Tuning a nanobody against a hydrogenase maturation protease

The target is a hydrogenase maturation protease from Myxococcota, or possibly one domain of it. The site lies where a helix runs beside a strand and its neighbouring loops, and it mixes hydrophobic side chains with charged ones.

The target sequence is: MAVRVIALGSPHGGDDALALELGASLGERYGERVELRLAGRPGPGLLDLLETAAPVLLLDVVRSAASPGTVHRVPLAELESRSLAEEQVSSHGFGPGEALELGRVLGRVLPRGTFVGLEGERFELGAEPSPAMRAACVRFAAAASDALEQLEQERASCTNRV

The binder is a 124-residue nanobody, and its starting sequence is: QVQLVESVGGLVQPGDSLRLSCAASGPTERILAVAWFRQVPGKEREFVSHIAFNGKTKYADSVEGRFTISRDSAKRTVYLQMNTLAPEDTAAYYCAAQLFGGPVGYRPSYFASWGQGTLVTVSS

The predicted pose of the binder on its target:
């Protein structure tokens, strides 16, 4: 019984790579319990990855009004455009909230799941995480692991079998 | 659209070393990882080694300690250094690229682009 883990990010965009790194780490830790997708920045193509009956854990680094290092955890069904990305860049941004909103407009059946996001700090090419951001990565990983295991439990059990 | 070209292999003696290279072209920023596989006639392609976007490496048990995978990002080239070669290493060697967005893992079906293959023969 596998959870699909979808990790977003730019591999060389400083903190923007951190969700990709976490996704890779979860794939190694959980093995066959995870169906891993390291997606880069797919834009609307995220909807293709969401075409699944599996529960989804969606990982991303965001830039919103929250302080760097803040960890966000939101049911996937409640993730909206602009809820986690008030202004990302001056150029086109098409984040997970925009993709999910597009899916709803197009009448797509979206999977059950959880979004876990990390508020990033440094996005320059080759930037290293700050010490505070490294500490936040521990909390990010813990939140993602907890969400993953909760999704596994919900898939595996009936509510009356505890 | 990602294209991969392996270097020429060779005929070597047991105990010899050989280095293969895999040159990538096209939209190489889409590459999540590069792996080497090998195939003996009548058998399926076997995982040999893997280097991911973050530099992490993995090796099949049969080659760990003898083979080393590395990358020169400036040259868009991945290398496989094969030391202490033995007759059981005789095979066609393929480099393959795994792309962002696709399945992640070590099975041949997870790799979207493949080189043509190169023969390595270790005499018995």
């Amino acid at each position: 019984m596998a959870v699909r883990v979808i990790a977003l990010g730019s591999p060389h965009g400083g903190d923007d790579a951190l969700a990709l790194e976490l996704g890779a780490s979860l794939g190694e830790r959980y093995g066959e319990r995870v169906e891993l997708r390291l997606a880069g920045r797919p834009g609307p193509g995220l909807l293709d990855l969401l075409e699944t009956a599996a529960p989804v854990l969606l990982l991303d680094v965001v830039r919103s009004a929250a302080s760097p290092g803040t960890v966000h955890r939101v049911p996937l069904a409640e993730l909206e455009s602009r809820s986690l990305a008030e202004e990302q860049v001056s150029s086109h941004g098409f984040g997970p909230g925009e993709a999910l909103e597009l899916g709803r407009v197009l009448g797509r059946v979206l999977p059950r799941g959880t979004f876990v996001g990390l508020e990033g700090e440094r996005f320059e090419l080759g930037a290293e995480p700050s010490p505070a951001m490294r500490a936040a990565c521990v909390r990010f990983a813990a939140a993602a692991s907890d969400a993953l295991e909760q999704l596994e439990q919900e898939r595996a059990s009936c509510t009356n079998r505890v | 659209q990602v294209q991969l070209v392996e270097s020429v292999g060779g005929l070597v003696q047991p105990g010899d070393s050989l280095r293969l290279s895999c040159a990538a072209s096209g939209p190489t920023e889409r590459i999540l990882a590069v792996a080497w596989f090998r195939q003996v006639p009548g058998k399926e392609r076997e995982f040999v080694s893997h280097i991911a976007f973050n530099g992490k490496t993995k090796y099949a048990d049969s080659v760990e300690g003898r083979f080393t995978i590395s990358r020169d990002s400036a040259k868009r080239t991945v290398y496989l250094q094969m030391n202490t070669l033995a007759p059981e290493d005789t095979a066609a060697y393929y480099c393959a690229a795994q792309l962002f967005g696709g399945p992640v893992g070590y099975r041949p079906s997870y790799f979207a682009s493949w080189g043509q293959g190169t023969l390595v023969t270790v005499s018995s």

Residues are numbered sequentially along each chain, without an antibody numbering scheme. All structures and binding changes here are computed, not measured in the laboratory.

At the start, the binder's Phe53 in CDR2 and Phe100 in CDR3 both rest against target Pro11 and Leu20. Further along CDR3, Gly101, Pro103 and Val104 follow the target strand from Leu38 to Leu36, and Tyr106 hydrogen bonds to target Glu28. Each round makes its replacements in the binder, working from the running best, which is initially the starting design.

When p.Phe100Leu and p.Gly102Tyr are introduced together into the running best, predicted binding declines sharply. Phe100 lies against target Pro11, Leu20, Leu38, Ala39 and Gly40, while Gly102 only grazes target Leu36 and Arg37. The variant has no reliable pose, so its contacts cannot be read. Losing a ring at 100 or adding one at 102 could each be harmful, and this round cannot separate them.

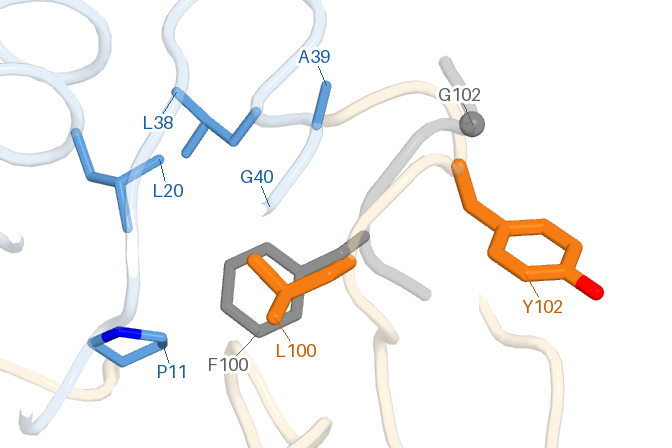
Replacements p.Phe100Leu and p.Gly102Tyr near target Pro11, Leu20, Leu38, Ala39 and Gly40, with old side chains in gray, new ones in orange and target residues in blue. Dashes in these pictures mark polar contacts in a single prediction; the discussion ignores those that don't recur across predictions.

The p.Phe100Met variant, set against the running best, is predicted to be a much weaker binder. No dependable pose emerges. Methionine is hydrophobic but slender and flexible, and it probably cannot cover the patch around target Pro11 and Leu38 as a flat ring does.

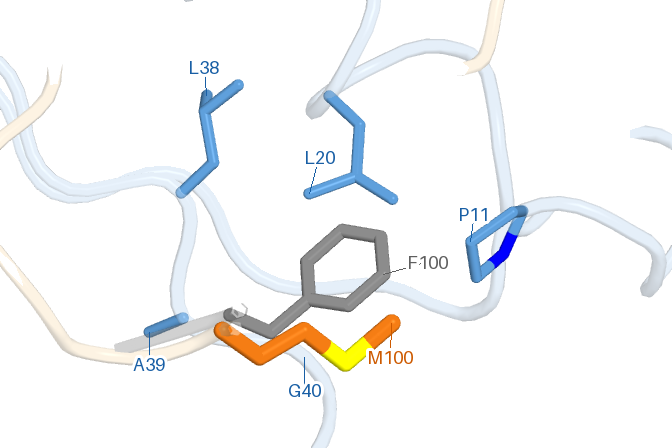
Replacement p.Phe100Met beside target Pro11, Leu20, Leu38, Ala39 and Gly40.

All told, the p.Asn54Tyr variant is expected to bind far more weakly. Asn54, in CDR2, only brushes Glu21 on the target helix, yet with tyrosine there the binder cannot be placed with confidence. So light a contact hardly explains the loss, although a large ring may be hard to accommodate here.

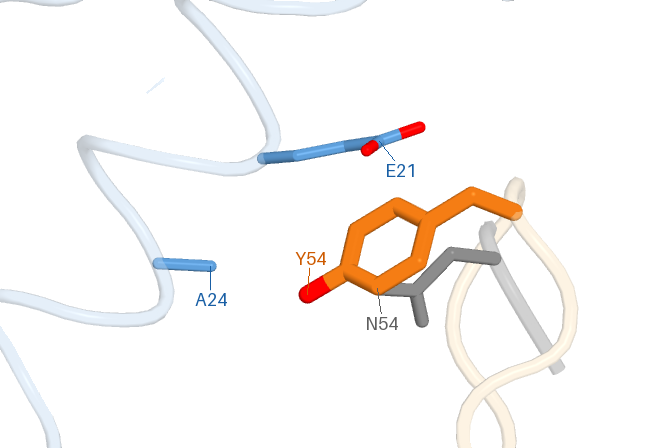
Replacement p.Asn54Tyr beside target Glu21 and Ala24.

Together, p.Gly102Gln and p.Ala112Asp probably impair binding. Gln102 grazes target Leu36 and Arg37 just as glycine does, and position 112, late in CDR3, has no lasting contact with the target in either form. The contacts do not explain the decline, and neither replacement can be singled out.

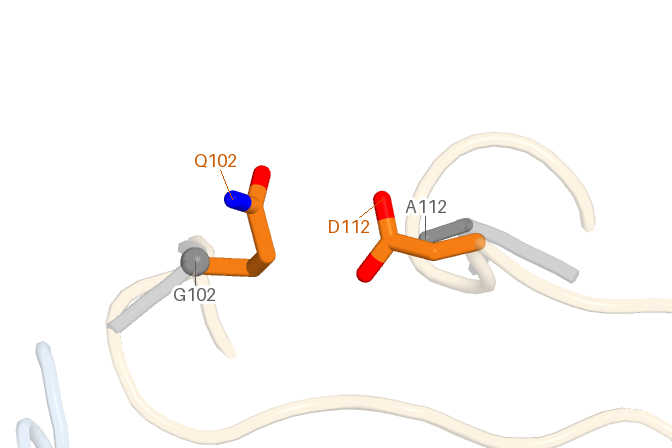
Replacements p.Gly102Gln and p.Ala112Asp, with no target residue close enough to be drawn.

Given p.Phe53Ile and p.Val104Trp, the variant is expected to fall far short of the running best. Phe53 ordinarily meets target Pro11 and Leu20, and Val104 meets target Leu36 and Leu38, but the variant has no trustworthy pose. Two hydrophobic contacts change at once, one side chain shrinking and the other growing, so the cause remains open.

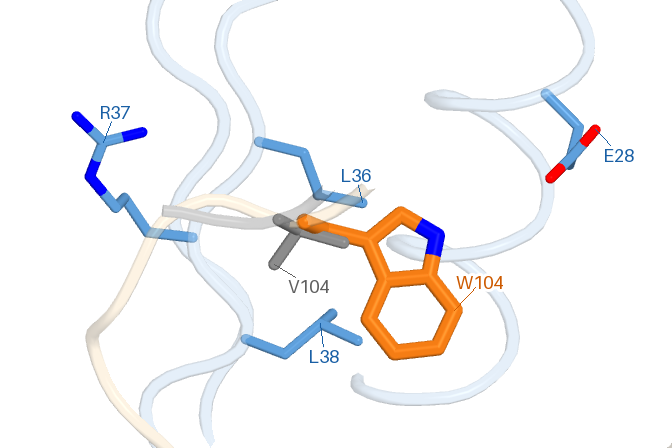
Replacement p.Val104Trp beside target Glu28, Leu36, Arg37 and Leu38.

When p.Phe100Leu is introduced alone, predicted binding declines, and again the pose is uncertain. Leucine keeps the position hydrophobic but offers less surface to target Pro11, Leu20 and Leu38. Taken with the methionine result, this suggests that position 100 needs a broad aromatic face. The drop is milder than in the first round, hinting that Tyr102 adds a cost of its own there.

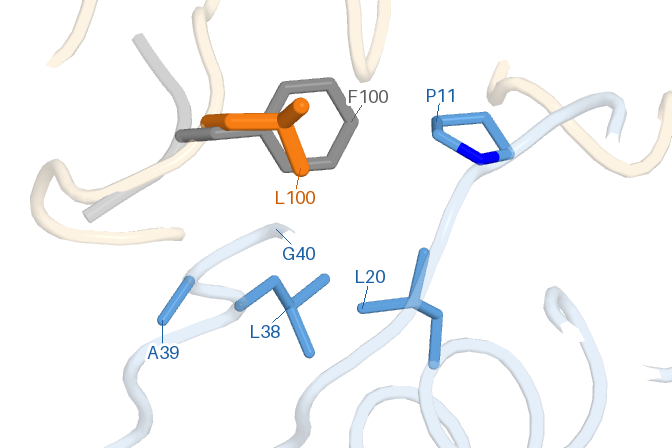
Replacement p.Phe100Leu beside target Pro11, Leu20, Leu38, Ala39 and Gly40.

The p.Tyr106Phe variant, set against the running best, is modelled as a roughly equivalent binder. Removing the hydroxyl ends the hydrogen bond to target Glu28 and leaves Phe106 without a persistent contact, while the binder's Val104 loses touch with target Leu38. The bond apparently contributes little, perhaps because water can satisfy the same groups. With no gain, Tyr106 stays.

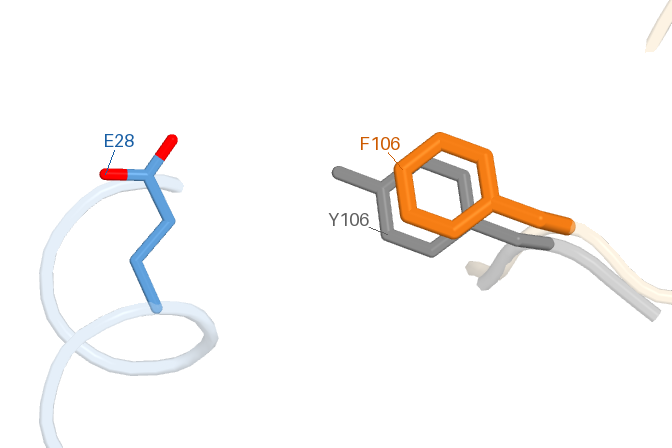
Replacement p.Tyr106Phe beside target Glu28.

All told, the p.Gly101Asp variant is predicted to bind much more weakly. Gly101 forms a main-chain hydrogen bond with target Leu38, and the aspartate variant finds no reliable pose. Glycine probably lets the two backbones approach closely, whereas aspartate adds both bulk and charge beside a hydrophobic surface.

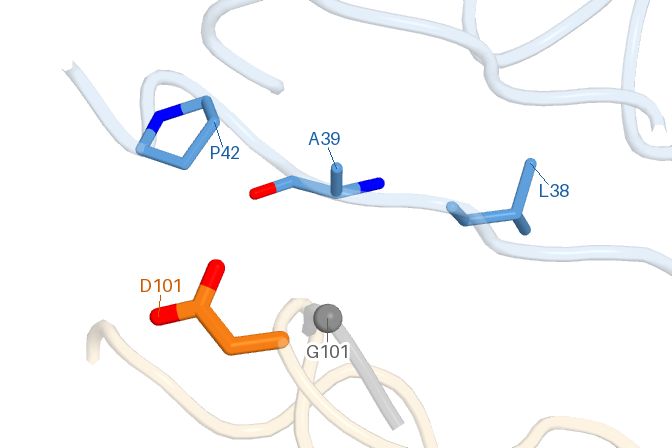
Replacement p.Gly101Asp, with the variant laid onto the earlier design's pose, beside target Leu38, Ala39 and Pro42.

The replacement p.Phe53Arg probably impairs binding severely. The ring that covers target Pro11 and Leu20 gives way to a long, charged side chain, and no convincing pose remains. Target Glu21 is nearby, but any attraction to it seems insufficient to make up for the lost hydrophobic packing.

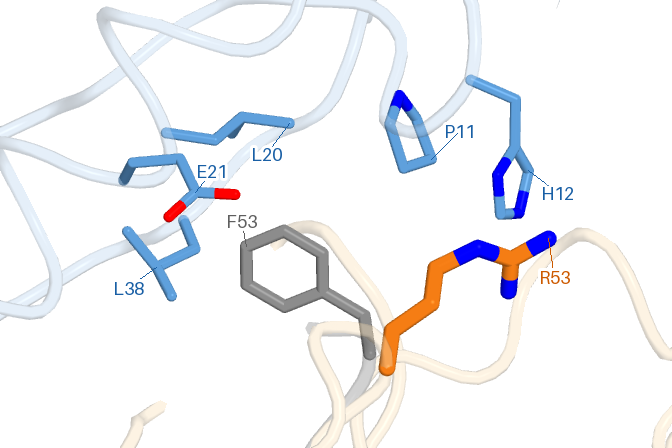
Replacement p.Phe53Arg, with the variant laid onto the earlier design's pose, beside target Pro11, His12, Leu20, Glu21 and Leu38.

Given p.Asn54Leu, the variant is expected to fall short of the running best. Its pose is too uncertain to show what becomes of the light contact with target Glu21. Both leucine and tyrosine fare worse than asparagine, which suggests that a small polar side chain suits this spot beside a carboxylate.

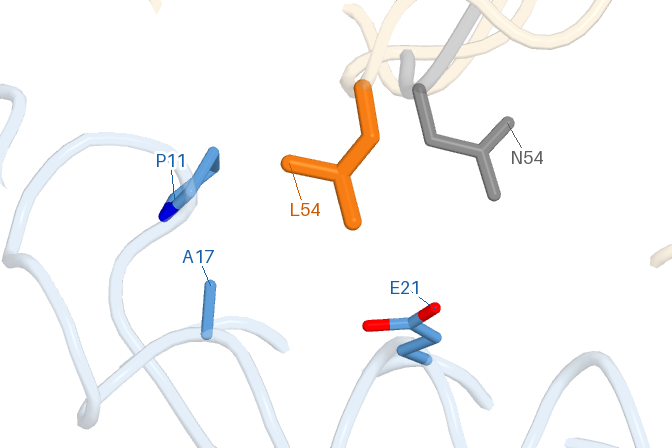
Replacement p.Asn54Leu beside target Pro11, Ala17 and Glu21.

When p.Phe53Lys is introduced into the running best, modelled binding declines. The nanobody adopts a different pose, in which Lys53 has no stable contact with the target. As with arginine, a flexible, positively charged side chain appears to be a poor substitute for a ring against target Pro11 and Leu20.

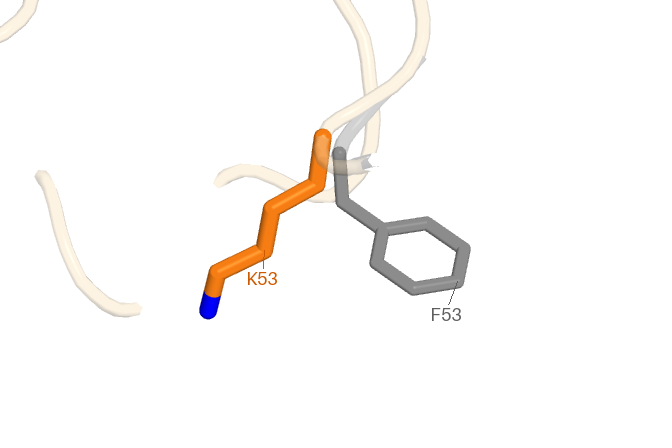
Replacement p.Phe53Lys, with the old binder laid onto the new pose and no target residue close enough to be drawn.

The p.Phe100Trp variant, set against the running best, is predicted to be a stronger binder. Trp100 keeps the contacts with target Pro11, Leu20, Leu38 and Ala39, though not Gly40, and the binder's Phe53 now also reaches target Leu38. The larger indole plausibly covers the patch more fully, in keeping with the poorer results for leucine and methionine. This variant becomes the running best.

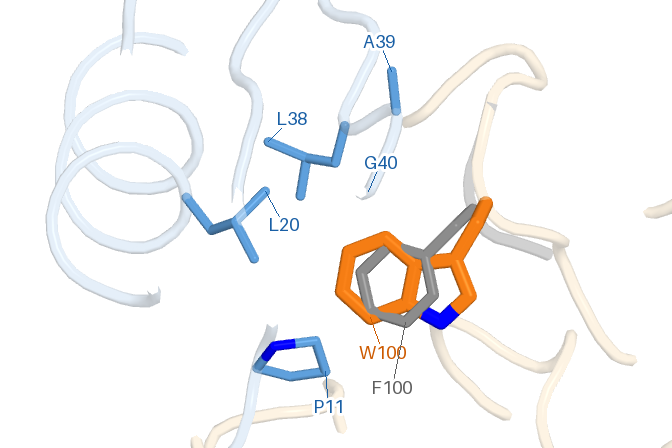
Replacement p.Phe100Trp beside target Pro11, Leu20, Leu38, Ala39 and Gly40.

All told, the p.Phe53Trp variant is expected to bind more strongly. In the running best, Phe53 lies against target Pro11, Leu20, Glu21 and Leu38. Tryptophan retains these contacts and extends to Ala24 on the target helix. That wider hydrophobic coverage is the likely source of the gain, and Trp53 is carried forward with Trp100.

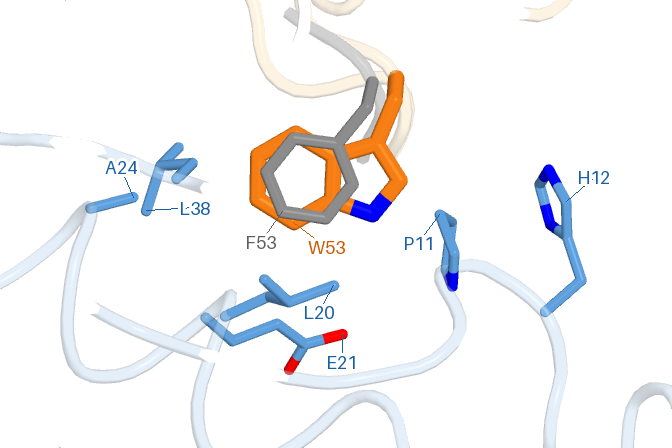
Replacement p.Phe53Trp beside target Pro11, His12, Leu20, Glu21, Ala24 and Leu38.

The replacement p.Pro103Trp probably impairs binding. In the current complex, Pro103 only skims target Leu36 and Arg37, whereas Trp103 presses against target Glu35 and Arg37. Closer contact therefore does not account for the outcome. One possibility is that this charged face of the strand offers a large hydrophobic ring too little to offset the loss of proline's rigidity.

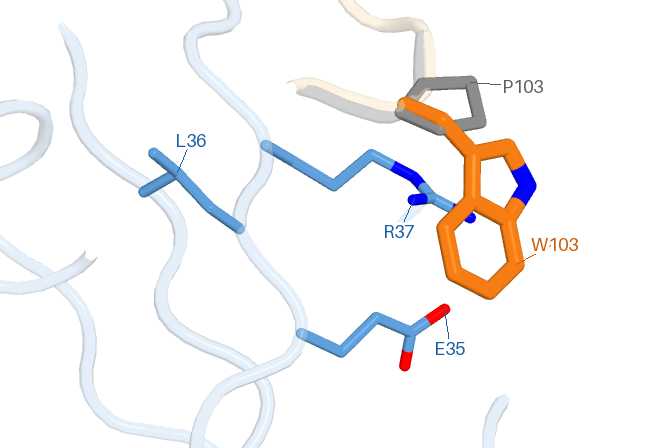
Replacement p.Pro103Trp beside target Glu35, Leu36 and Arg37.

Given p.Pro103Arg and p.Val104Trp, the variant is expected to surpass the running best by a wide margin. Arg103 lies along target Glu35 and Arg37, as Trp103 does, but also forms a salt bridge with target Glu32. Trp104 keeps valine's main-chain hydrogen bond with target Leu36 and its packing against Leu36 and Leu38. Elsewhere, the binder's Gly101 gains a backbone hydrogen bond to target Arg37, Tyr110 gains a hydrogen bond to target Glu32, and Trp100 settles against target Ala39.

Charge pairing on one side of the strand and a larger hydrophobic group on the other may work together, but neither replacement is tested alone, so the credit belongs to the pair. Trp104 also appears in the much poorer variant with Ile53, so its effect evidently has to be judged together with its companions. Both replacements are kept.

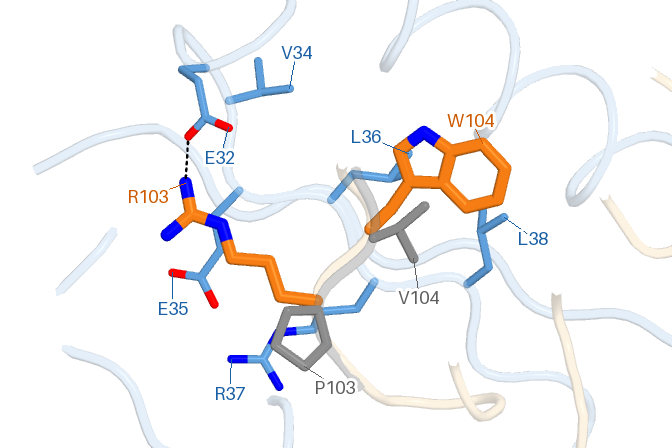
Replacements p.Pro103Arg and p.Val104Trp beside target Glu32, Val34, Glu35, Leu36, Arg37 and Leu38.

This last variant is the best overall, carrying p.Phe53Trp, p.Phe100Trp, p.Pro103Arg and p.Val104Trp. Its interface is modelled with confidence, and it is predicted to bind far better than the starting design.

Its sequence is: QVQLVESVGGLVQPGDSLRLSCAASGPTERILAVAWFRQVPGKEREFVSHIAWNGKTKYADSVEGRFTISRDSAKRTVYLQMNTLAPEDTAAYYCAAQLWGGRWGYRPSYFASWGQGTLVTVSS

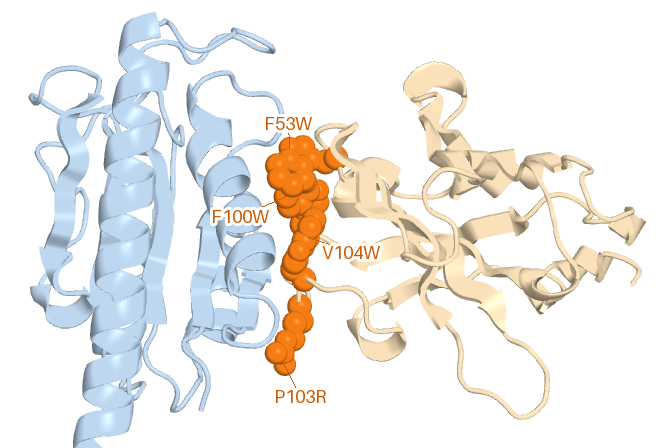
The whole final complex, with the target in pale blue, the binder in pale orange and the side chains that differ from the start as orange spheres.

For this target, the predictions favor large aromatic side chains at binder positions 53 and 100, with tryptophan the best tried at each, covering the patch around target Pro11, Leu20 and Leu38. They favor glycine at 101 and the pairing of Arg103 with Trp104, in a CDR3 that makes main-chain hydrogen bonds with the target strand. Around this core, the final model matches the target's acidic residues with polar or positive partners: binder Asn54 meets Glu21, Lys58 and Tyr106 meet Glu28, and Arg103, Arg107 and Tyr110 meet Glu32. Among these, the Tyr106 hydroxyl appears dispensable in the starting design, while Lys58, Arg107 and Tyr110 are untested.

The predictions argue against leucine or methionine at 100, a positive charge at 53, leucine or tyrosine at 54, aspartate at 101 and tryptophan at 103. Glycine remains the cautious choice at 102, although its alternatives appear only in pairs. Overall, they favor aromatic bulk where the target is hydrophobic and complementary polar groups along its acidic rim.